# Side-chain replacements in a minibinder against NirD

## The starting interface

The starting design was a 76-residue minibinder set against NirD, the small subunit of a nitrite reductase from Bacillaceae. The target sequence may represent one domain of the protein.

Target: MFKTITRIPVAHYSNLKERKGFSIKIDQIEIALFKLSNGKIFAIENRSPIPKGGVLSKGIINGEYLYCPVYDLKISLADGKVQEPESGKVRTFKVEIKENIVFIVL

Starting design: GETLTINRKKFEEERRRAREKLKKTKNKRPYALVILDGDDVVIIIAKTRKELEELAKSLKPDFYFIVPAAFFEEEQ

Predicted starting complex, target first:
């Protein structure tokens, strides 16, 4: 095994508000955490894939997509892919939930 | 909203310390209190969740989590 997997607790699941981004910074890694209405949690890099695009934690959630209307961005939360007509990808992070605790897996 | 900041190096160091303490304990199912307070990380092991809840109330950290200590077992 060439790498160590670390589970870092970042939130109490029940405290997360639906469709509201929660900002987490682990060293230099900026992460946006989202809870959907169906209870599913996604974690993506909190920096816009375009320069000067701001932070993604302030985006609008609908289904499994994040919308940033100022820059006309639509990003899939599941795989981080930017939807047409734009292109690009943001990093996604694995999330685990155990006993009301949300963990980021790094 | 608030931003949670975590120093990963300190978290890894505290997890390693906690794992060493767990090797010496006879507890069957110990718990861990993870305290995230500014740039600092502290992990405290105890026999029961209730002990750690009382400690957290006394310390009033910015962020804390109480988990079964087994959650910190290293995976390969």

All structures and outcomes were computed, and the descriptions of binding are predictions without experimental support.

The binder's N-terminal loop ran along a target strand, with L4 and I6 making backbone hydrogen bonds to target S23, K25 and D27. From the first helix, R8 lay against target I26 and L106, and F11 covered target T6 through P9. The binder's strands placed V34 on target P9 and F65 across target P9 through H12 and I101. Binder V67, P68 and F71 together met target K98, E99, I101 and F103.

Each design was made from the best one so far, the incumbent, and compared with it. Replacements always refer to binder positions.

## The N-terminal loop and the start of the first helix

With N7Q, predicted binding came out weaker than for the starting design, which remained the incumbent. Asparagine and the longer glutamine both only grazed target D27 from the loop, so the contacts did not explain the loss.

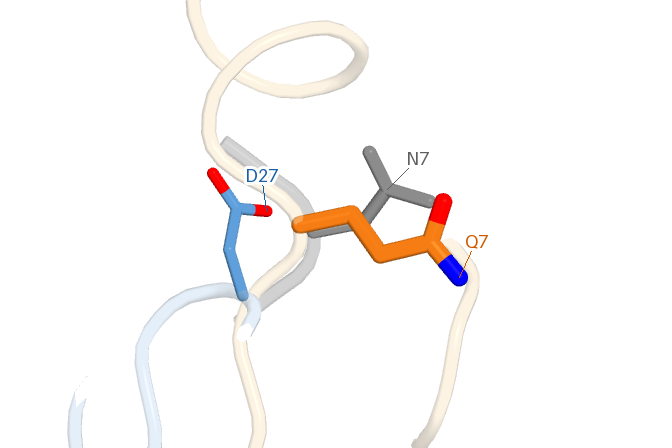
Binder replacement N7Q near target D27, with the old side chain in gray, the new one in orange and target residues in blue, as in all close-ups. Only one of the repeated predictions is pictured each time, with dashes for its possible hydrogen bonds; only those that persist from model to model count as bonds in the text.

Once R8L was introduced, the design became a tighter binder in the prediction and took over as the incumbent. Arginine had rested on target I26 and L106. Leucine rested on target I8 and I26 and kept the backbone hydrogen bond to target D27, although binder E12 lost its packing on target T6. A compact hydrocarbon probably suited this nonpolar patch better than a long side chain ending in a guanidinium group.

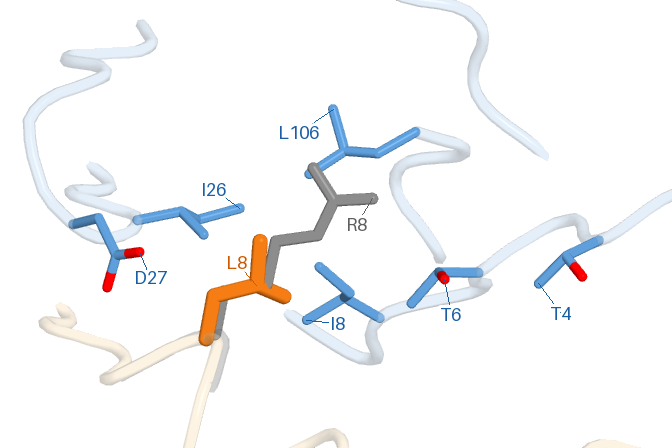
R8L with target T4, T6, I8, I26, D27 and L106.

Together, E2P and I6V rendered the binder stickier toward the modelled target, and both were carried forward. E2 had brushed target F22 and S23, whereas proline made no lasting contact. Valine preserved the packing on target I8 and I26 and the backbone bonds to target K25 and D27. Binder L8 traded target I26 for L106, and binder L4 lost its contact with target F22 and its backbone bond to target S23. These shifts offered no clear reason for the gain.

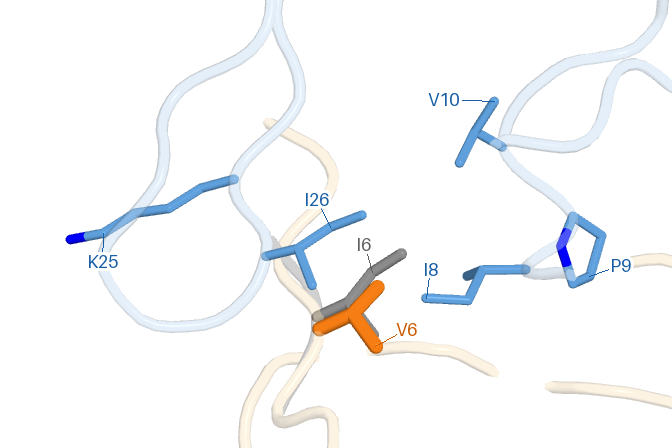
I6V with target I8, P9, V10, K25 and I26.

As for L4F with L8Y, the design was predicted to bind far worse, and the incumbent stood. Phenylalanine added target F22 and I24 to leucine's contact with V10 and restored the backbone bond to target S23. Tyrosine spread beyond target I8 and L106 to T6, I26 and D27, hydrogen-bonding to T6. A more extensive interface was thus not a better one, and the contacts did not reveal which replacement was costly.

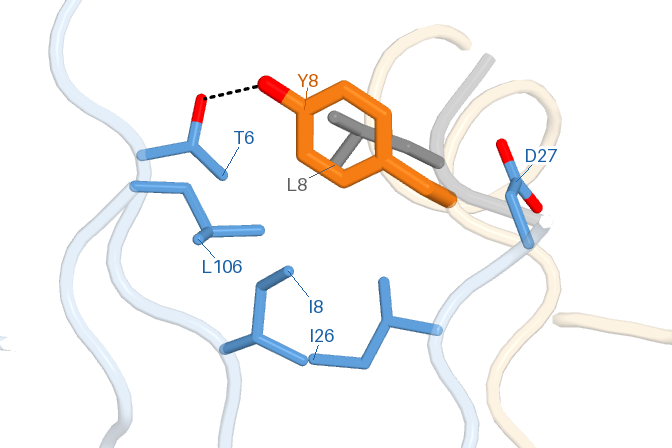
L8Y with target T6, I8, I26, D27 and L106.

With N7H, L8F and F71I, computed binding was about equal to that of the incumbent, which was retained. Histidine, like asparagine, hardly met target D27. F8 added target T6 and I26 to leucine's contacts. In the C-terminal loop, I71 kept target K98 and F103 but exchanged E99 for R7, while binder V67 gained target F103. Position 8 apparently had room for a ring, though opposing effects could have cancelled.

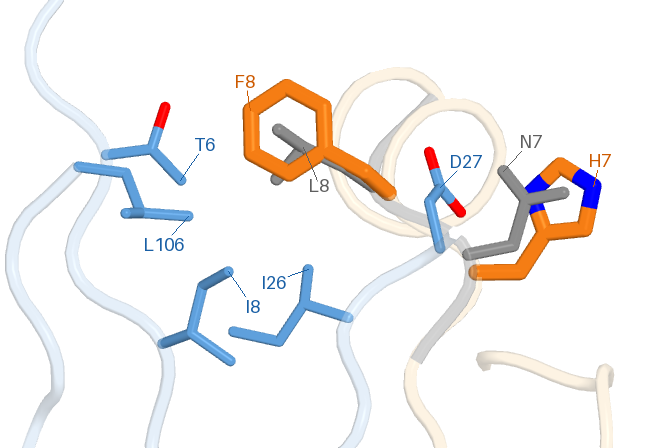
L8F and N7H with target T6, I8, I26, D27 and L106.

## The C-terminal loop and the first helix

Introducing A70E and F71M gave a tighter predicted binder, which became the incumbent. Alanine had made no stable contact, whereas glutamate formed a salt bridge with target K98. Methionine held on to target K98 and F103 but gave up phenylalanine's contact with E99. Target E99 now took a hydrogen bond from binder Y31 and a salt bridge from binder R49, and binder L8 regained target I26. Better pairing of the two exposed charges plausibly helped, but neither replacement was tested alone.

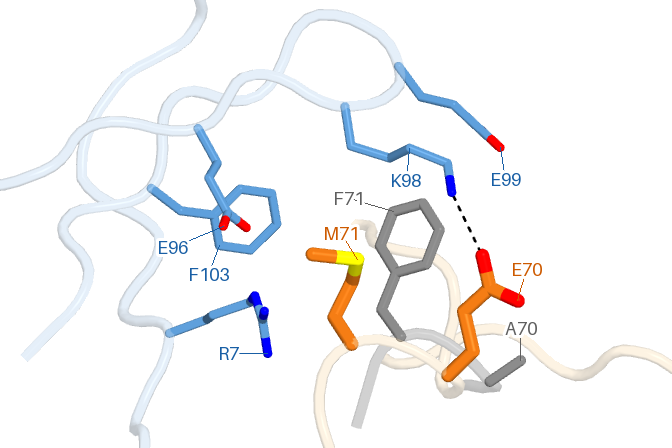
F71M and A70E with target R7, E96, K98, E99 and F103.

L22A and E74G left the binder no more or less sticky in the model, and neither was kept. These positions, in the first helix and the C-terminal loop, had no persistent target contact before or after. Three contacts elsewhere lapsed without evident cost: binder L8 with target I26, binder Y31 with target E99, and binder P68 with target K98.

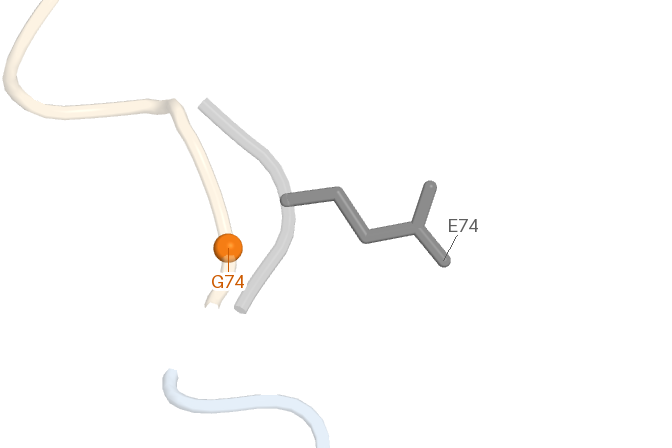
E74G, with no target residue close enough to be drawn.

For N7T with F11L, the binder ended up with far worse predicted binding, and both were discarded. Threonine stayed at the margin of target D27. Phenylalanine had spanned target T6, R7, I8 and P9, but leucine reached only I8. Binder V34 also lost target P9 and binder V6 lost target I26, although binder T3 gained target S23 and I24. Losing the ring's broad cover was a likely cause, but N7T may have contributed.

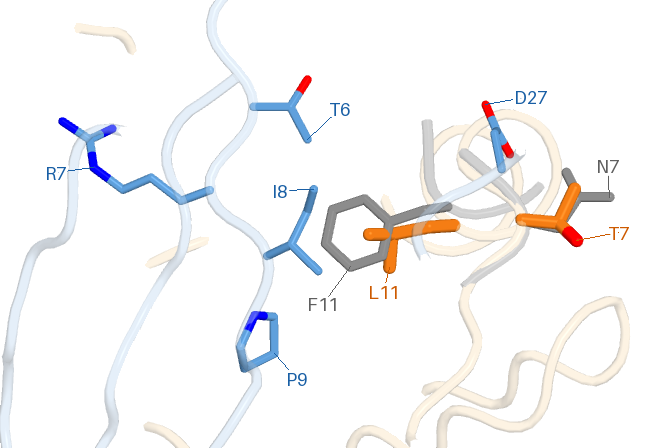
F11L and N7T with target T6, R7, I8, P9 and D27.

With E12L, L52A and M71F, predicted binding roughly matched that of the incumbent, which stayed in place. On the first helix, leucine packed on target T6 as glutamate had, without the hydrogen bond. Position 52, in the second helix, remained out of contact. F71 kept target K98 and F103 and touched E99 again, while binder Y31 lost its bond to that residue. The result suggested that methionine was not essential at position 71.

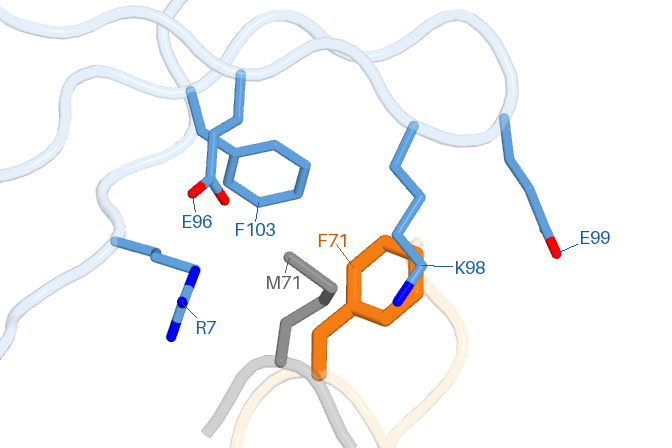
M71F with target R7, E96, K98, E99 and F103.

## The third strand and the hydrophobic center

Once L8K and V67R were introduced, the design became a far weaker binder by prediction and was set aside. Lysine retained leucine's contacts and added target I8. In the third strand, valine had sat on target I101 and F103, and arginine left both for a salt bridge with target E99. The binder shifted on the target, binder Y31 and R49 lost their bonds to target E99, and binder V34 lost target P9. A long, charged side chain at position 67 may have disrupted a nonpolar seat and displaced the existing partners of E99.

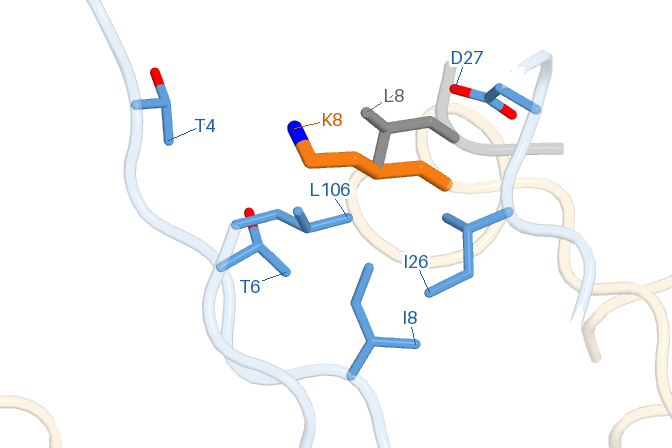
L8K with target T4, T6, I8, I26, D27 and L106.

T5I, R15H and P68T made the binder less sticky in the computation, so the incumbent was unchanged. Loop position 5 skimmed target K25 with either side chain. H15 lost arginine's faint contact with target T4, I5 and T6. Proline had packed on target K98 and E99, whereas threonine scarcely reached E99, and binder Y31 lost its bond there. A looser fit at this charged edge was one possible explanation.

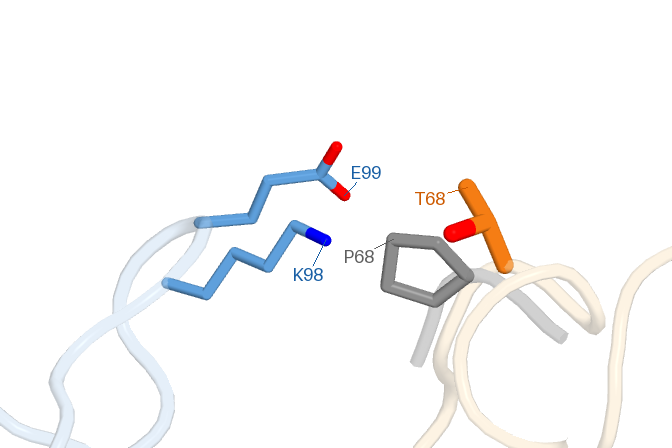
P68T with target K98 and E99.

As for V6I, E12L and L36F, the design ended up binding better in the prediction and became the incumbent. Restored isoleucine made the same contacts as valine, including those with target I8 and I26. L12 again replaced a hydrogen bond and packing on target T6 with packing alone. In the first strand, leucine had grazed target P9 and phenylalanine grazed both I8 and P9, while binder T5 settled on target K25. Extra nonpolar bulk may have filled the interface more snugly, but E12L had already appeared in a neutral design and no replacement could be credited singly.

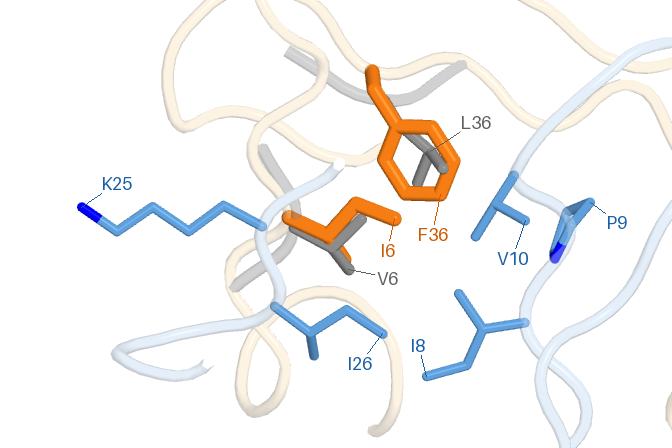
V6I and L36F with target I8, P9, V10, K25 and I26.

With F11N alone, modelled binding came out weaker than for the incumbent, and phenylalanine was retained. The ring's contact with target T6 through P9 shrank to a light touch on I8. Binder R15 moved its hydrogen bond from the backbone of target I5 to that of R7, and binder M71 reached target R7. Together with the F11L design, this implied that a smaller side chain, polar or not, could not cover this stretch.

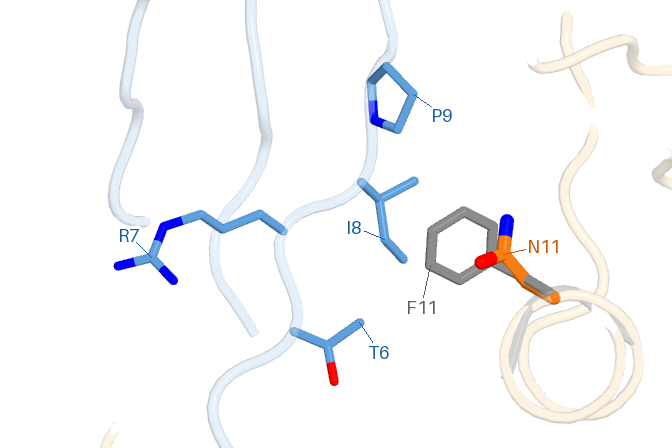
F11N with target T6, R7, I8 and P9.

After R15N and V67T, the design was predicted to be neither a tighter nor a weaker binder, and it was not adopted. Asparagine lost the hydrogen bond to the backbone of target I5, but binder R19 supplied one instead. Threonine, similar in shape to valine, stayed on target F103 while losing I101. Binder R29 approached the like charge of target K98. Position 67 seemed to accept some polarity in a small, branched side chain.

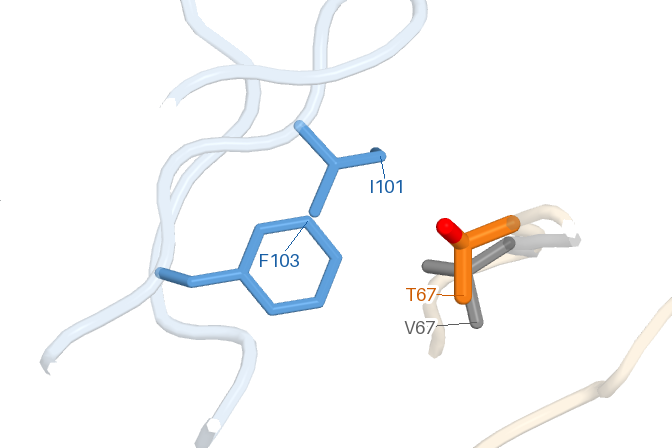
V67T with target I101 and F103.

## The surfaces around target P9 and T6

V34I and R49Q rendered the binder less sticky by prediction, and neither was carried forward. Isoleucine packed on target P9 just as valine had, and binder F36 closed in on the same residue. From the second helix, neutral glutamine could not reproduce arginine's salt bridge with target E99, and binder Y31 also let go of it. Leaving that carboxylate without its partners may have been the cost, though crowding at target P9 could not be excluded.

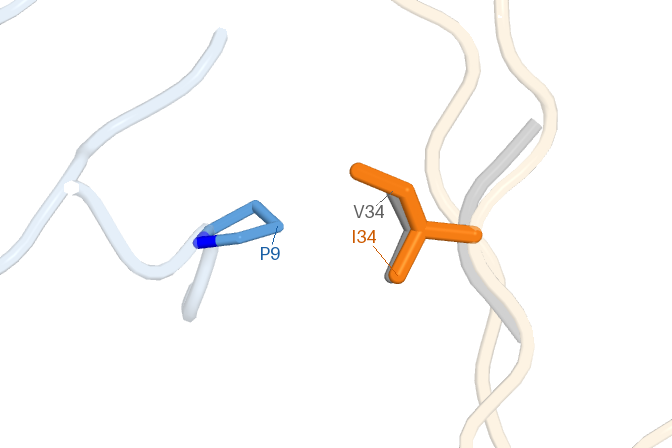
V34I with target P9.

For R15V, Y64R and F65W, computed binding ended up worse, and the incumbent held. Valine lost the bond to the backbone of target I5, and position 64 remained on the fringe of target H12. Tryptophan kept all of phenylalanine's contacts and added a hydrogen bond to the backbone of target P9. However, binder I6 lost target I8, and binder R29 neared target K98. The larger ring may have disturbed neighboring packing, but its effect was not isolated.

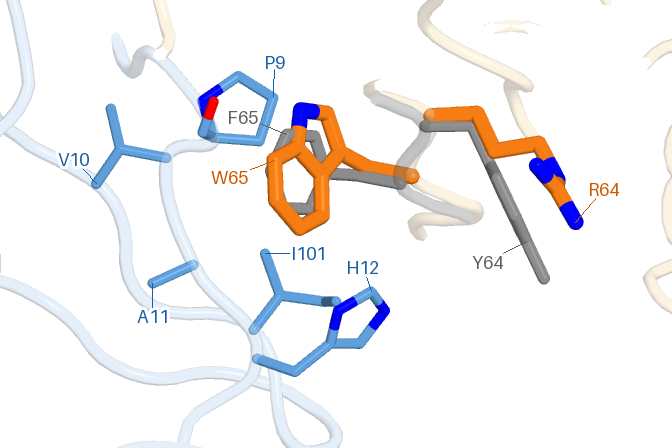
F65W and Y64R with target P9, V10, A11, H12 and I101.

With L12Q and F36W, predicted binding fell below that of the incumbent, and both were dropped. Glutamine only brushed target T6, where leucine had packed. Tryptophan lost phenylalanine's slight contact with target I8 and P9, although binder L8 gained target I8. Both positions thus drew away from the target, which could account for the decline.

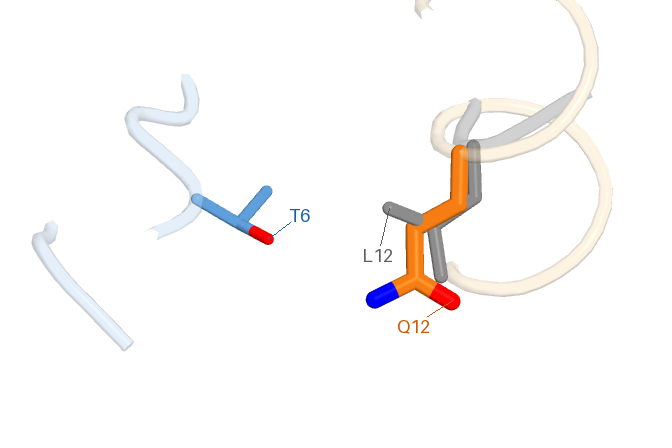
L12Q with target T6.

Once T5E and L8K were introduced, the design became neither tighter nor weaker in the model, and the incumbent remained. Glutamate packed on target K25 like threonine, without forming a salt bridge. Lysine kept target L106 and the backbone bond to target D27 but lost I26. Its tolerance here suggested that V67R was the main liability in the earlier L8K design, although the backgrounds differed.

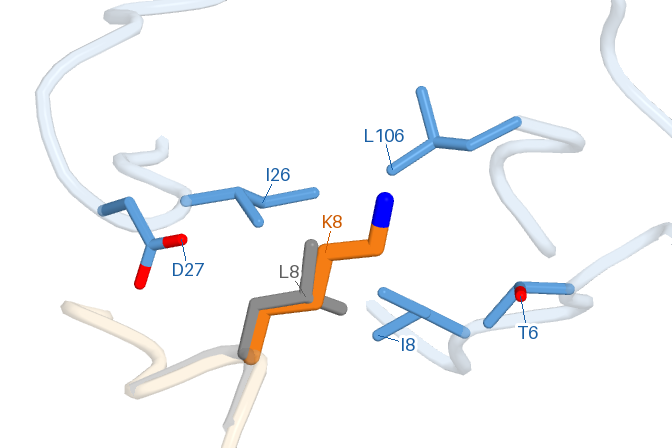
L8K with target T6, I8, I26, D27 and L106.

## The resulting interface

The best design was the incumbent formed by V6I, E12L and L36F. Relative to the start it carried E2P, R8L, E12L, L36F, A70E and F71M, with position 6 back at isoleucine. Its predicted binding was far better than at the start, and its interface was modelled with confidence.

Best design: GPTLTINLKKFLEERRRAREKLKKTKNKRPYALVIFDGDDVVIIIAKTRKELEELAKSLKPDFYFIVPAEMFEEEQ

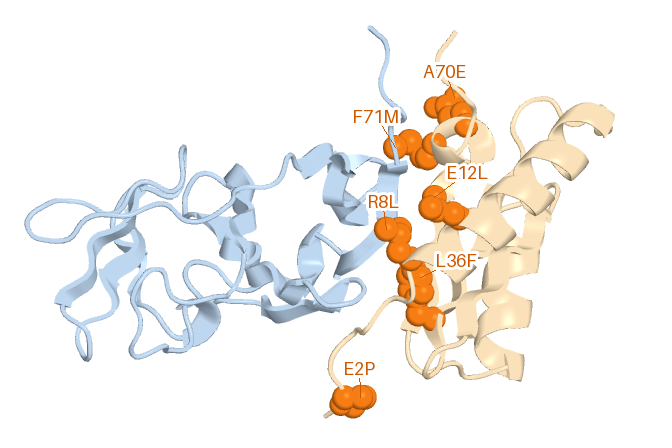
The whole final complex, with the target in pale blue, the binder in pale orange and side chains that differ from the start as orange spheres.

The predictions favored a binder that paired its backbone with target K25 and D27 and covered the adjoining nonpolar surface. This meant leucine at binder position 4, isoleucine or valine at 6, and leucine in preference to arginine at 8, where phenylalanine and lysine were tolerated in some combinations. Phenylalanine at 11, lying across target T6 through P9, was the clearest requirement. The best design also kept V34 and F65 on target P9, flanked by L12 and F36.

At the other edge, the predictions favored a small, branched residue at binder position 67 against target F103, proline at 68 and a hydrophobic residue at 71. They also favored complementary charges, with binder E70 facing target K98 and binder R49 facing target E99. Changes to avoid were a smaller side chain at 11 and glutamine at 7 and, less certainly because they came in combinations, arginine at 67, loss of R49, tryptophan at 36 or 65, and the pairing of F4 with Y8.